A nanobody against an Asp23/Gls24 family protein, mutation by mutation

The starting design is a 125-residue nanobody that sits against a largely helical patch of its target, an Asp23/Gls24 family envelope stress response protein from Actinomycetes. Every structure and binding effect described here is computed, not measured.

The target sequence is: MPSYRVTLVVGALAPGVAPASVLPAARDAALELAVVEASDVQVVSGQARLVVRFAAESRELARQIGGHVASTVGTIAEVESWRITERVKSAWL

The starting nanobody is: QVQLQESGGGLVQPGSSLRLSCAASGFFFSEHPMHWVRQAPGKGPEWVSIITKGSVFTNYATSVKGRFSISRDNPSKTLYLQMNSLRPEDSAVYYCARGERIIENFLSVDAVDYRGQGTQVTVSS

Computed backbone of the complex, before any changes:
Amino acid sequence: MPSYRVTLVVGALAPGVAPASVLPAARDAALELAVVEASDVQVVSGQARLVVRFAAESRELARQIGGHVASTVGTIAEVESWRITERVKSAWL
Amino acid sequence: QVQLQESGGGLVQPGSSLRLSCAASGFFFSEHPMHWVRQAPGKGPEWVSIITKGSVFTNYATSVKGRFSISRDNPSKTLYLQMNSLRPEDSAVYYCARGERIIENFLSVDAVDYRGQGTQVTVSS
């Protein structure tokens, strides 16, 4: 089963949103449609990135799962961009 | 236990609209993605549409895109399907169905674990 990762670049939080609630929201959104393998928060060049790793049958389905995650997080924070990458051996393409 | 009761079907002319409803009980409706599936006589079941628990994501079978619209009301535990520009090939029994969250292809009849008894839609040509 191919492994995919959605990476979201997150901006400002909506008023009243706890920072600690944002990654759980992303993970729960992915869990609704897929088996979630891992989730984490990364900081790259001062910007928060949410990373959720999940299994999907194809890149097309993975992109739909990633879009759902991004839209869900978008209800509580600015999502500046998001992308899907696939695990190929030791790389994410 | 899990109960899904569809309604709103009927006999209509091509080009007509119908709105199907599905009353859910016996489970936490607001925690599940929901689907519509249909089955015409002598054919296998066909996946029609999905909506996620927060209505954040919807998708449709290619044959109905642009004509059908799925929605839900979590407080009243009700799922809807608005069907516009109906065609004779839309004639089928329509089933409300609950999604299974551990399925790798969520755009499939295999992504549902329970369905109702169905409501008949007949579009006369």

Residues are numbered sequentially along each chain, without an antibody numbering scheme. All three of the nanobody's binding loops, the CDRs, reach the target. CDR1 touches the target's Glu32, CDR2 stretches from there to the helix carrying Gln64, His68 and Ser71, and CDR3 covers a hydrophobic patch formed by the target's Leu33, Leu61 and Ile65. Each trial mutates the best nanobody so far, called the template.

Trial 1 makes Val56Ile in CDR2, and in its presence predicted binding appears diminished. The valine rests against the target's His68 and Ser71, while the variant cannot be placed reliably. Isoleucine is only one carbon larger, and the contacts do not explain the setback.

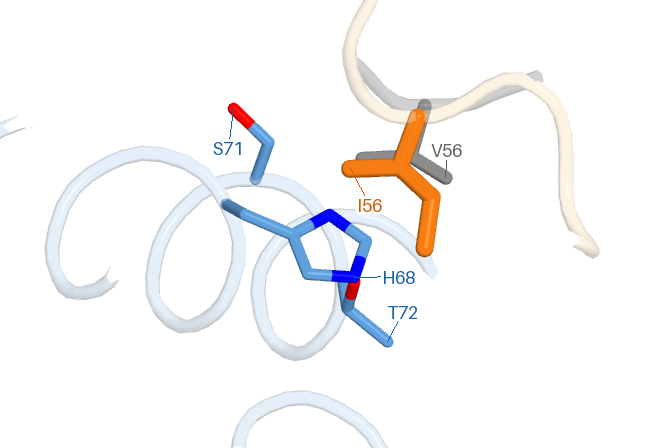
Val56Ile overlaid on the template's pose, with the old side chain gray, the new one orange and the target's His68, Ser71 and Thr72 blue. These views use one predicted model apiece and draw its polar contacts as dashes; some don't hold up in repeat predictions, and the text doesn't count them.

Trial 2 is Arg101Pro in CDR3: modelled binding deteriorates versus the template. The arginine lies against the target's Glu32, and the variant has no clear binding position. Proline removes a positive charge beside an acidic residue and restricts the backbone, either of which could matter.

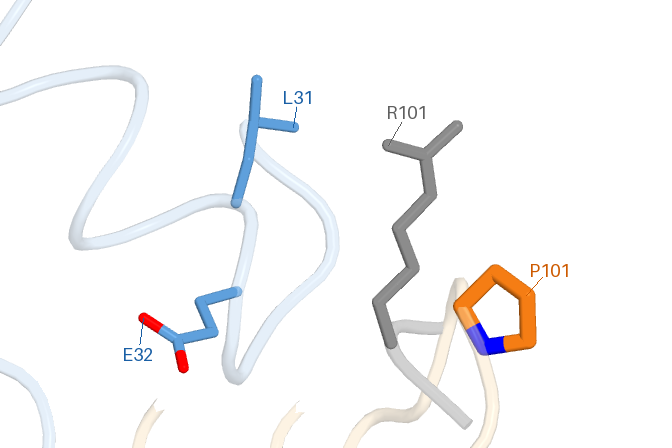
Arg101Pro overlaid on the template's pose, near the target's Leu31 and Glu32.

By the model's reckoning, the Val56Gly variant of trial 3 is a weaker binder than the template. Glycine has no side chain to offer the target's His68 and Ser71, and no dependable complex emerges. Lost surface contact or a looser CDR2 may be responsible.

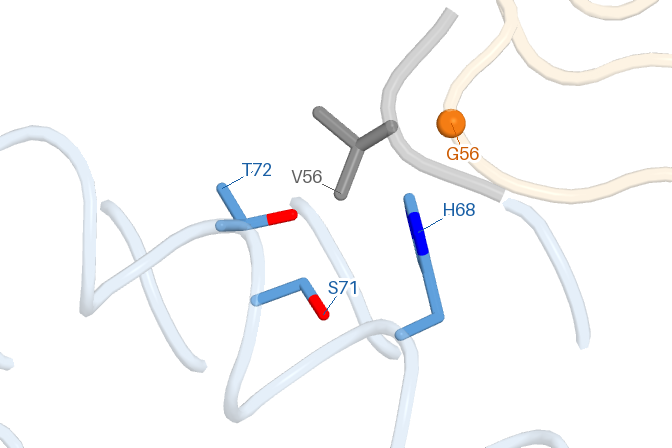
Val56Gly beside the target's His68, Ser71 and Thr72.

For Asn59Gln, in trial 4, the computed result is weaker binding. This CDR2 asparagine hydrogen bonds to the target's Gln64, whereas the variant's placement is uncertain. Glutamine carries the same amide one carbon farther out, which suggests that reach matters as well as chemistry.

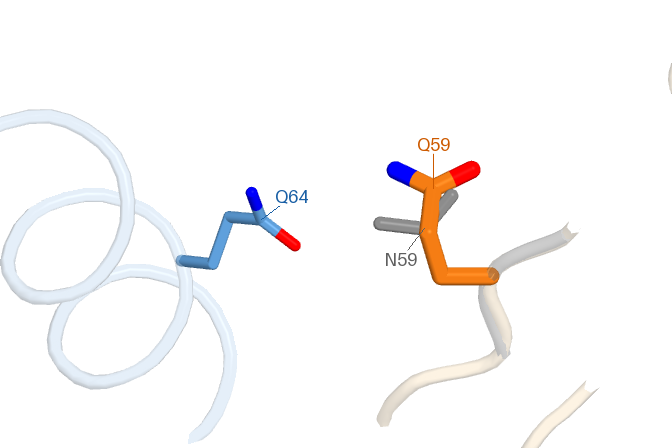
Asn59Gln overlaid on the template's pose, with the target's Gln64.

As a result of Phe106Leu in trial 5, predicted affinity is lost. The CDR3 phenylalanine nestles among the target's Leu33, Leu61, Gln64 and Ile65. Leucine gives no convincing fit, perhaps because a smaller, branched side chain cannot cover this patch as a flat ring does.

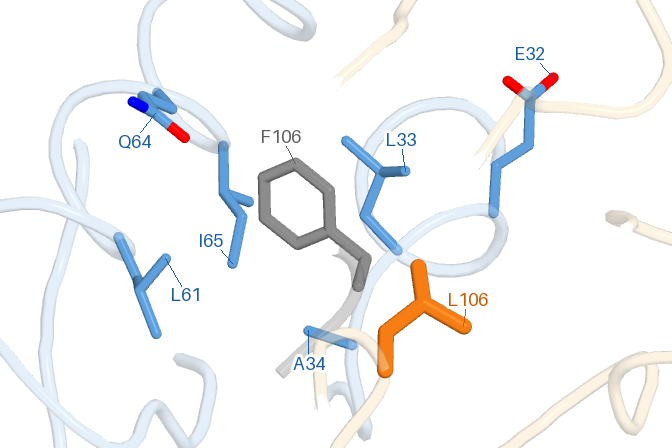
Phe106Leu among the target's Leu33, Leu61, Gln64 and Ile65.

In trial 6, the affinity predicted for Arg101Gly trails that of the template. The side chain that meets the target's Glu32 is gone, and the binding position is unresolved. Since flexible glycine and rigid proline both fall short, losing the arginine itself is the likelier problem.

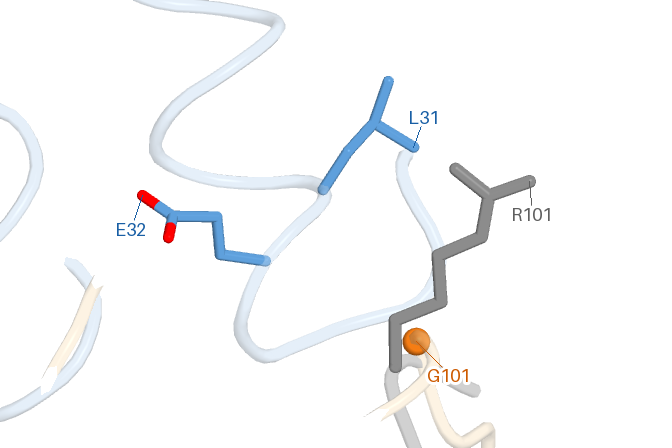
Arg101Gly near the target's Leu31 and Glu32.

Trial 7 combines Pro33His/Lys53His, and with these mutations modelled binding appears reduced. Pro33 in CDR1 and Lys53 in CDR2 both touch the target's Glu32, and the lysine's backbone hydrogen bonds to it. The variant cannot be positioned with confidence. The new rings may crowd the glutamate, but this trial cannot separate their effects.

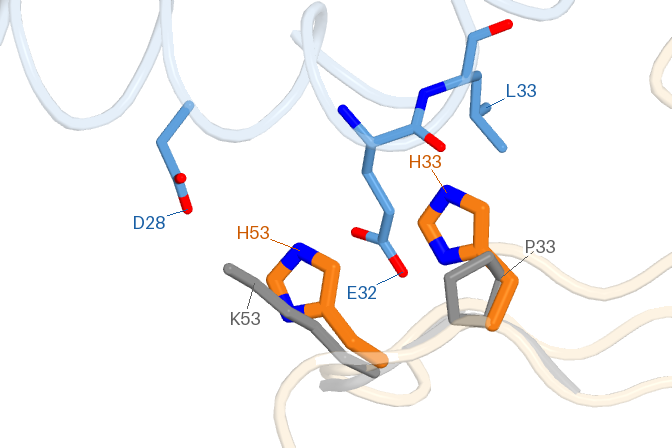
Pro33His/Lys53His overlaid on the template's pose, with the target's Asp28, Glu32 and Leu33.

Trial 8 is Arg101Asn: predicted binding falls below the template's. No reliable arrangement replaces the arginine's contact with the target's Glu32. A short, neutral polar group seems an inadequate substitute, pointing to arginine's length, its charge or both.

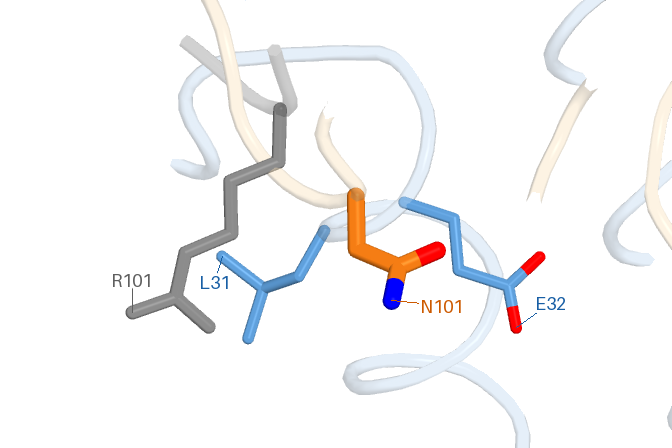
Arg101Asn near the target's Leu31 and Glu32.

The model rates Phe57Arg/Phe106Tyr, in trial 9, a weaker binder than the template. Phe57 in CDR2 leans on the target's Gln64 and His68, while Phe106 in CDR3 covers the hydrophobic patch. The variant's contacts are uncertain. Both mutations put polar groups where nonpolar rings fit, and either could account for the drop.

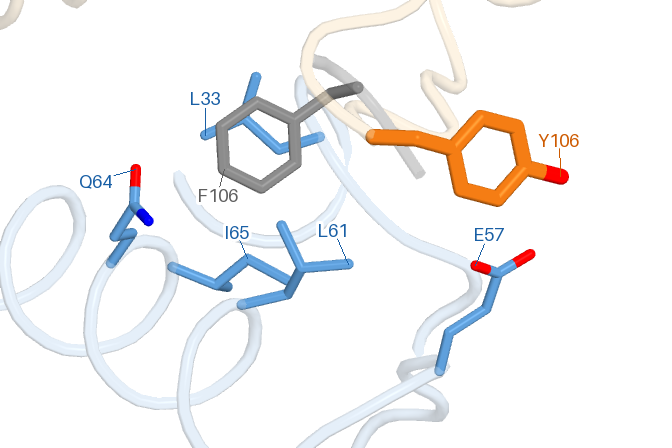
Phe106Tyr overlaid on the template's pose, among the target's Leu33, Glu57, Leu61, Gln64 and Ile65.

For Lys53His alone, trial 10 computes weaker binding. The lysine's contacts with the target's Glu32 give way to an ill-defined complex, so this mutation is unfavorable even without Pro33His. Histidine is shorter and mostly uncharged, probably a poorer match for this acidic stretch.

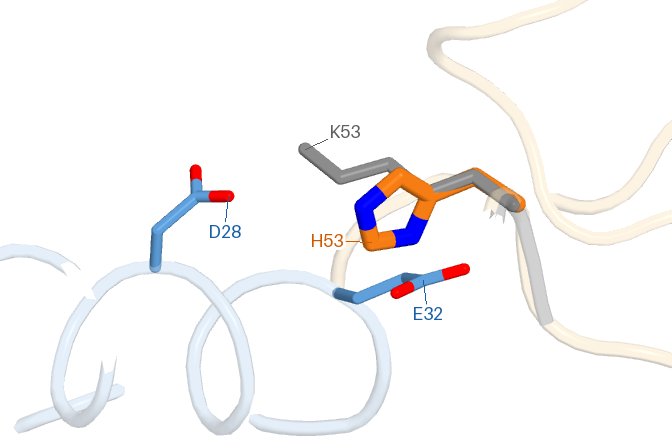
Lys53His overlaid on the template's pose, beside the target's Asp28 and Glu32.

As a result of Ile102Gly in trial 11, a great deal of predicted affinity is gained. The CDR3 isoleucine only grazes the target's Val35, whereas glycine forms a backbone-to-backbone hydrogen bond with the target's Leu31. Shedding the side chain plausibly lets the loop come closer or bend in a way isoleucine resists.

The effect spreads. The nanobody's Arg101 gains a salt bridge with the target's Asp28 and a hydrogen bond to its backbone, and Phe57 now reaches the target's Leu33, although Asn105 in CDR3 leaves the target's Leu61. This variant becomes the template.

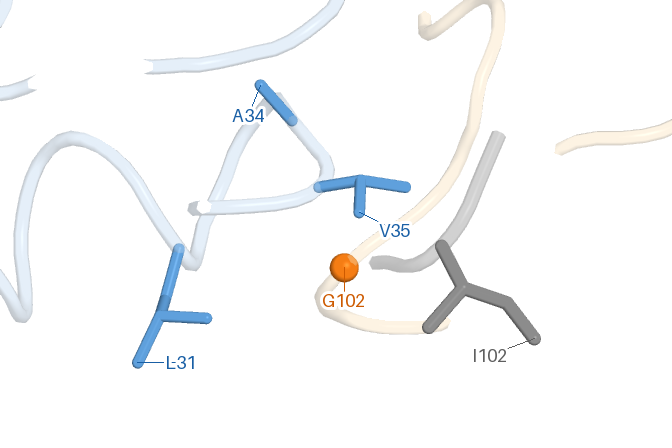
Ile102Gly beside the target's Leu31, Ala34 and Val35.

In trial 12, the affinity expected from Phe106Pro/Leu107Gly trails far behind the new template's. These CDR3 neighbors cover the hydrophobic patch, with Leu107 against the target's Leu61, and without them no credible complex is found. Lost nonpolar surface is a likely cause, though both mutations could also reshape the loop.

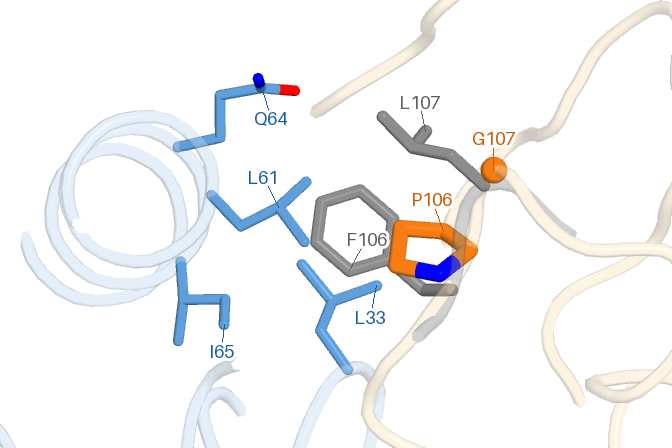
Phe106Pro/Leu107Gly overlaid on the template's pose, with the target's Leu33, Leu61, Gln64 and Ile65.

In the presence of Gly102Trp, in trial 13, predicted binding appears sharply diminished. Glycine's backbone bonds to the target's Leu31, while the tryptophan variant finds no settled position. Together with the isoleucine result, this suggests that the close approach leaves little room for bulk.

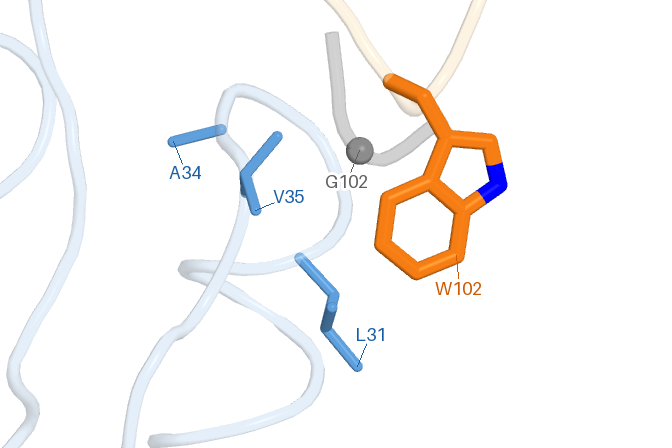
Gly102Trp beside the target's Leu31, Ala34 and Val35.

Trial 14 is Val56Ile/Asn105Lys: modelled binding improves over the template. In CDR2, isoleucine keeps valine's contacts with the target's His68 and Ser71 and extends to Thr72. In CDR3, asparagine simply lies against the target's Glu57, whereas lysine adds a salt bridge. Meanwhile, Arg101 loses its hydrogen bond to the backbone of the target's Asp28, Phe106 eases off the target's Gln64, and Leu107 draws back from the target's Leu61.

Both mutations are carried forward. Val56Ile alone is unfavorable in the starting design, which makes the salt bridge a tempting explanation, but the template has changed since then and neither mutation is isolated here.

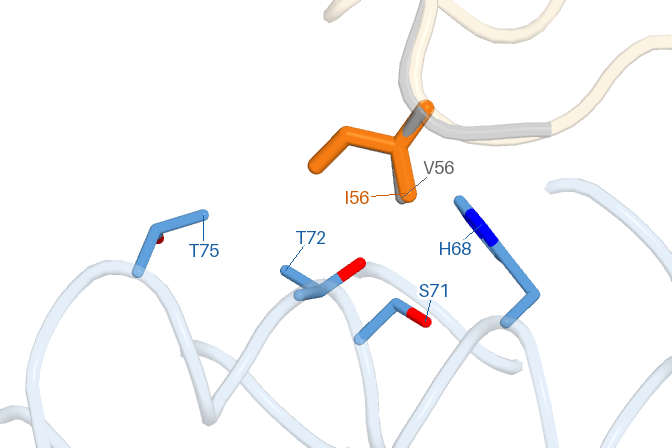
Val56Ile beside the target's His68, Ser71, Thr72 and Thr75.

By the model's estimate, the Leu107Gly variant of trial 15 is a much weaker binder than the template. By now the leucine only brushes the target's Leu61 and Gln64, and glycine makes no lasting contact. Yet Phe57 also loses touch with the target's Gln64, and Lys105 no longer lies snugly against the target's Glu57. The leucine may therefore help hold CDR3 and its neighbors in shape.

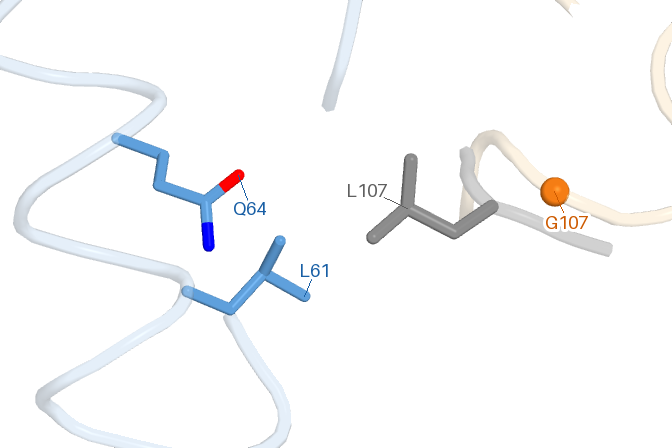
Leu107Gly near the target's Leu61 and Gln64.

For Ile103Val, in trial 16, the calculation gives tighter binding. This CDR3 isoleucine skims the target's Leu33, Ala34 and Val35, while valine makes a backbone-to-backbone hydrogen bond with Val35. As at position 102, a smaller side chain seems to let the main chains meet. The mutation joins the template.

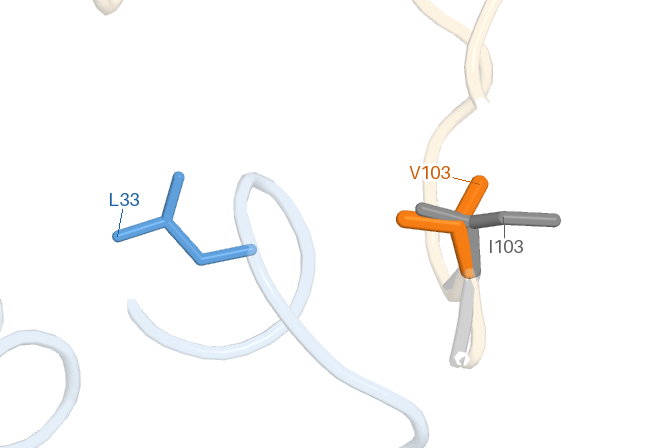
Ile103Val next to the target's Leu33.

With Pro33His alone, in trial 17, much predicted affinity is lost. The compact CDR1 proline sits against the target's Glu32, and the histidine variant has no trustworthy placement. Histidine may be too large for the spot, or the loop may need proline's rigidity.

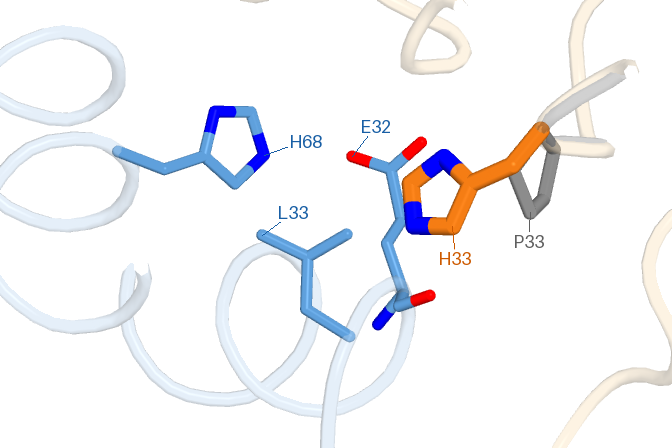
Pro33His overlaid on the template's pose, with the target's Glu32, Leu33 and His68.

In trial 18, the affinity computed for Glu100Tyr roughly equals the template's. This CDR3 glutamate has only marginal contact with the target's Glu32, and tyrosine finds no consistent partner on the target. The nanobody's Val103 settles against the target's Leu33 without a clear benefit, and the mutation is not kept.

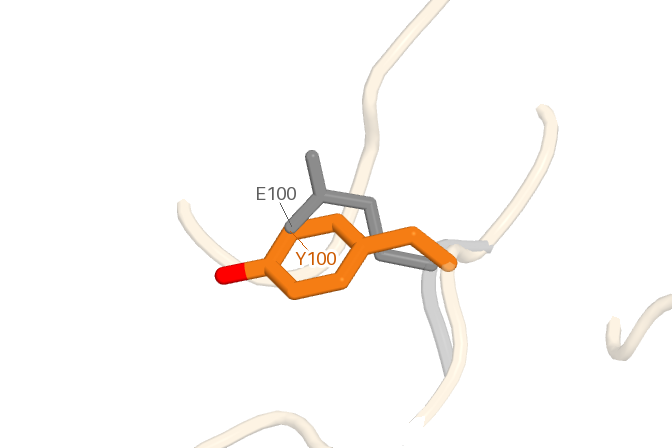
Glu100Tyr, with no target residue close enough to be drawn.

Trial 19 makes Ile50Val/Ile56Glu in CDR2, and in their presence predicted binding appears greatly diminished. Ile50's faint contact with the target's Leu33 fades with valine. At position 56, glutamate still meets the target's His68 and Ser71 but loses Thr72. Partly burying a charge could be costly, as could trimming the support beneath the loop, and the trial does not distinguish them.

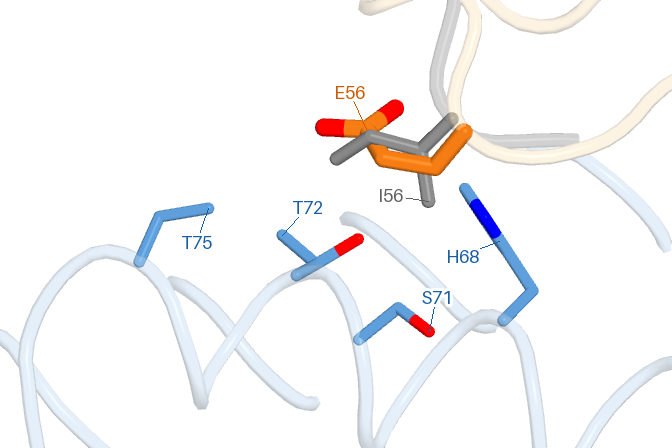
Ile56Glu beside the target's His68, Ser71, Thr72 and Thr75.

The best design overall is the one from trial 16, carrying Val56Ile/Ile102Gly/Ile103Val/Asn105Lys. It is predicted to bind far better than the start, and its interface is modelled with confidence.

Its sequence is: QVQLQESGGGLVQPGSSLRLSCAASGFFFSEHPMHWVRQAPGKGPEWVSIITKGSIFTNYATSVKGRFSISRDNPSKTLYLQMNSLRPEDSAVYYCARGERGVEKFLSVDAVDYRGQGTQVTVSS

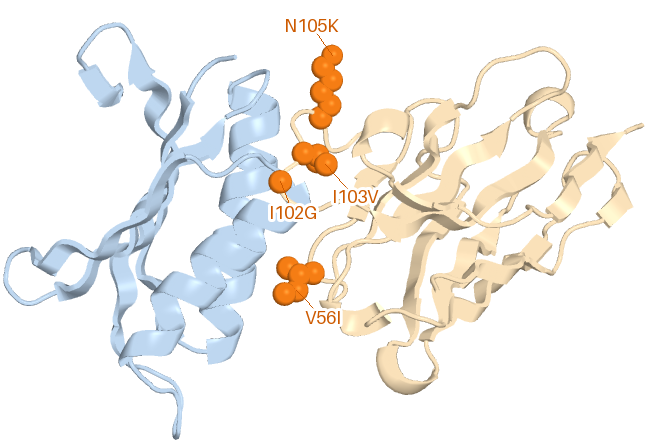
The whole final complex, with the target pale blue, the nanobody pale orange and the side chains that differ from the start as orange spheres.

Against this target, the predictions favor a CDR3 whose backbone can hydrogen bond to the target's Leu31 and Val35, with glycine at binder position 102 and valine at 103. They also favor long, positive side chains facing acidic ones: in the final design, Lys53 and Arg101 pair with the target's Asp28, and Lys105 with its Glu57. Nonpolar rings suit the middle of the site, with Phe106 on the target's Leu33, Leu61 and Ile65, and Phe57, never mutated alone, on its Leu33, Gln64 and His68.

Around these, the binder's compact Pro33 and Thr52 meet the target's Glu32, Asn59 has the reach for the target's Gln64, and Leu107 is worth keeping despite its light contact. Isoleucine at 56 fits the final design, though its value may depend on the other mutations, while position 100 tolerates tyrosine. The predictions argue against bulk at 102, histidine at 33 or 53, short neutral residues at 101, glutamine at 59, glycine at 56 or 107, and giving up the ring at 106.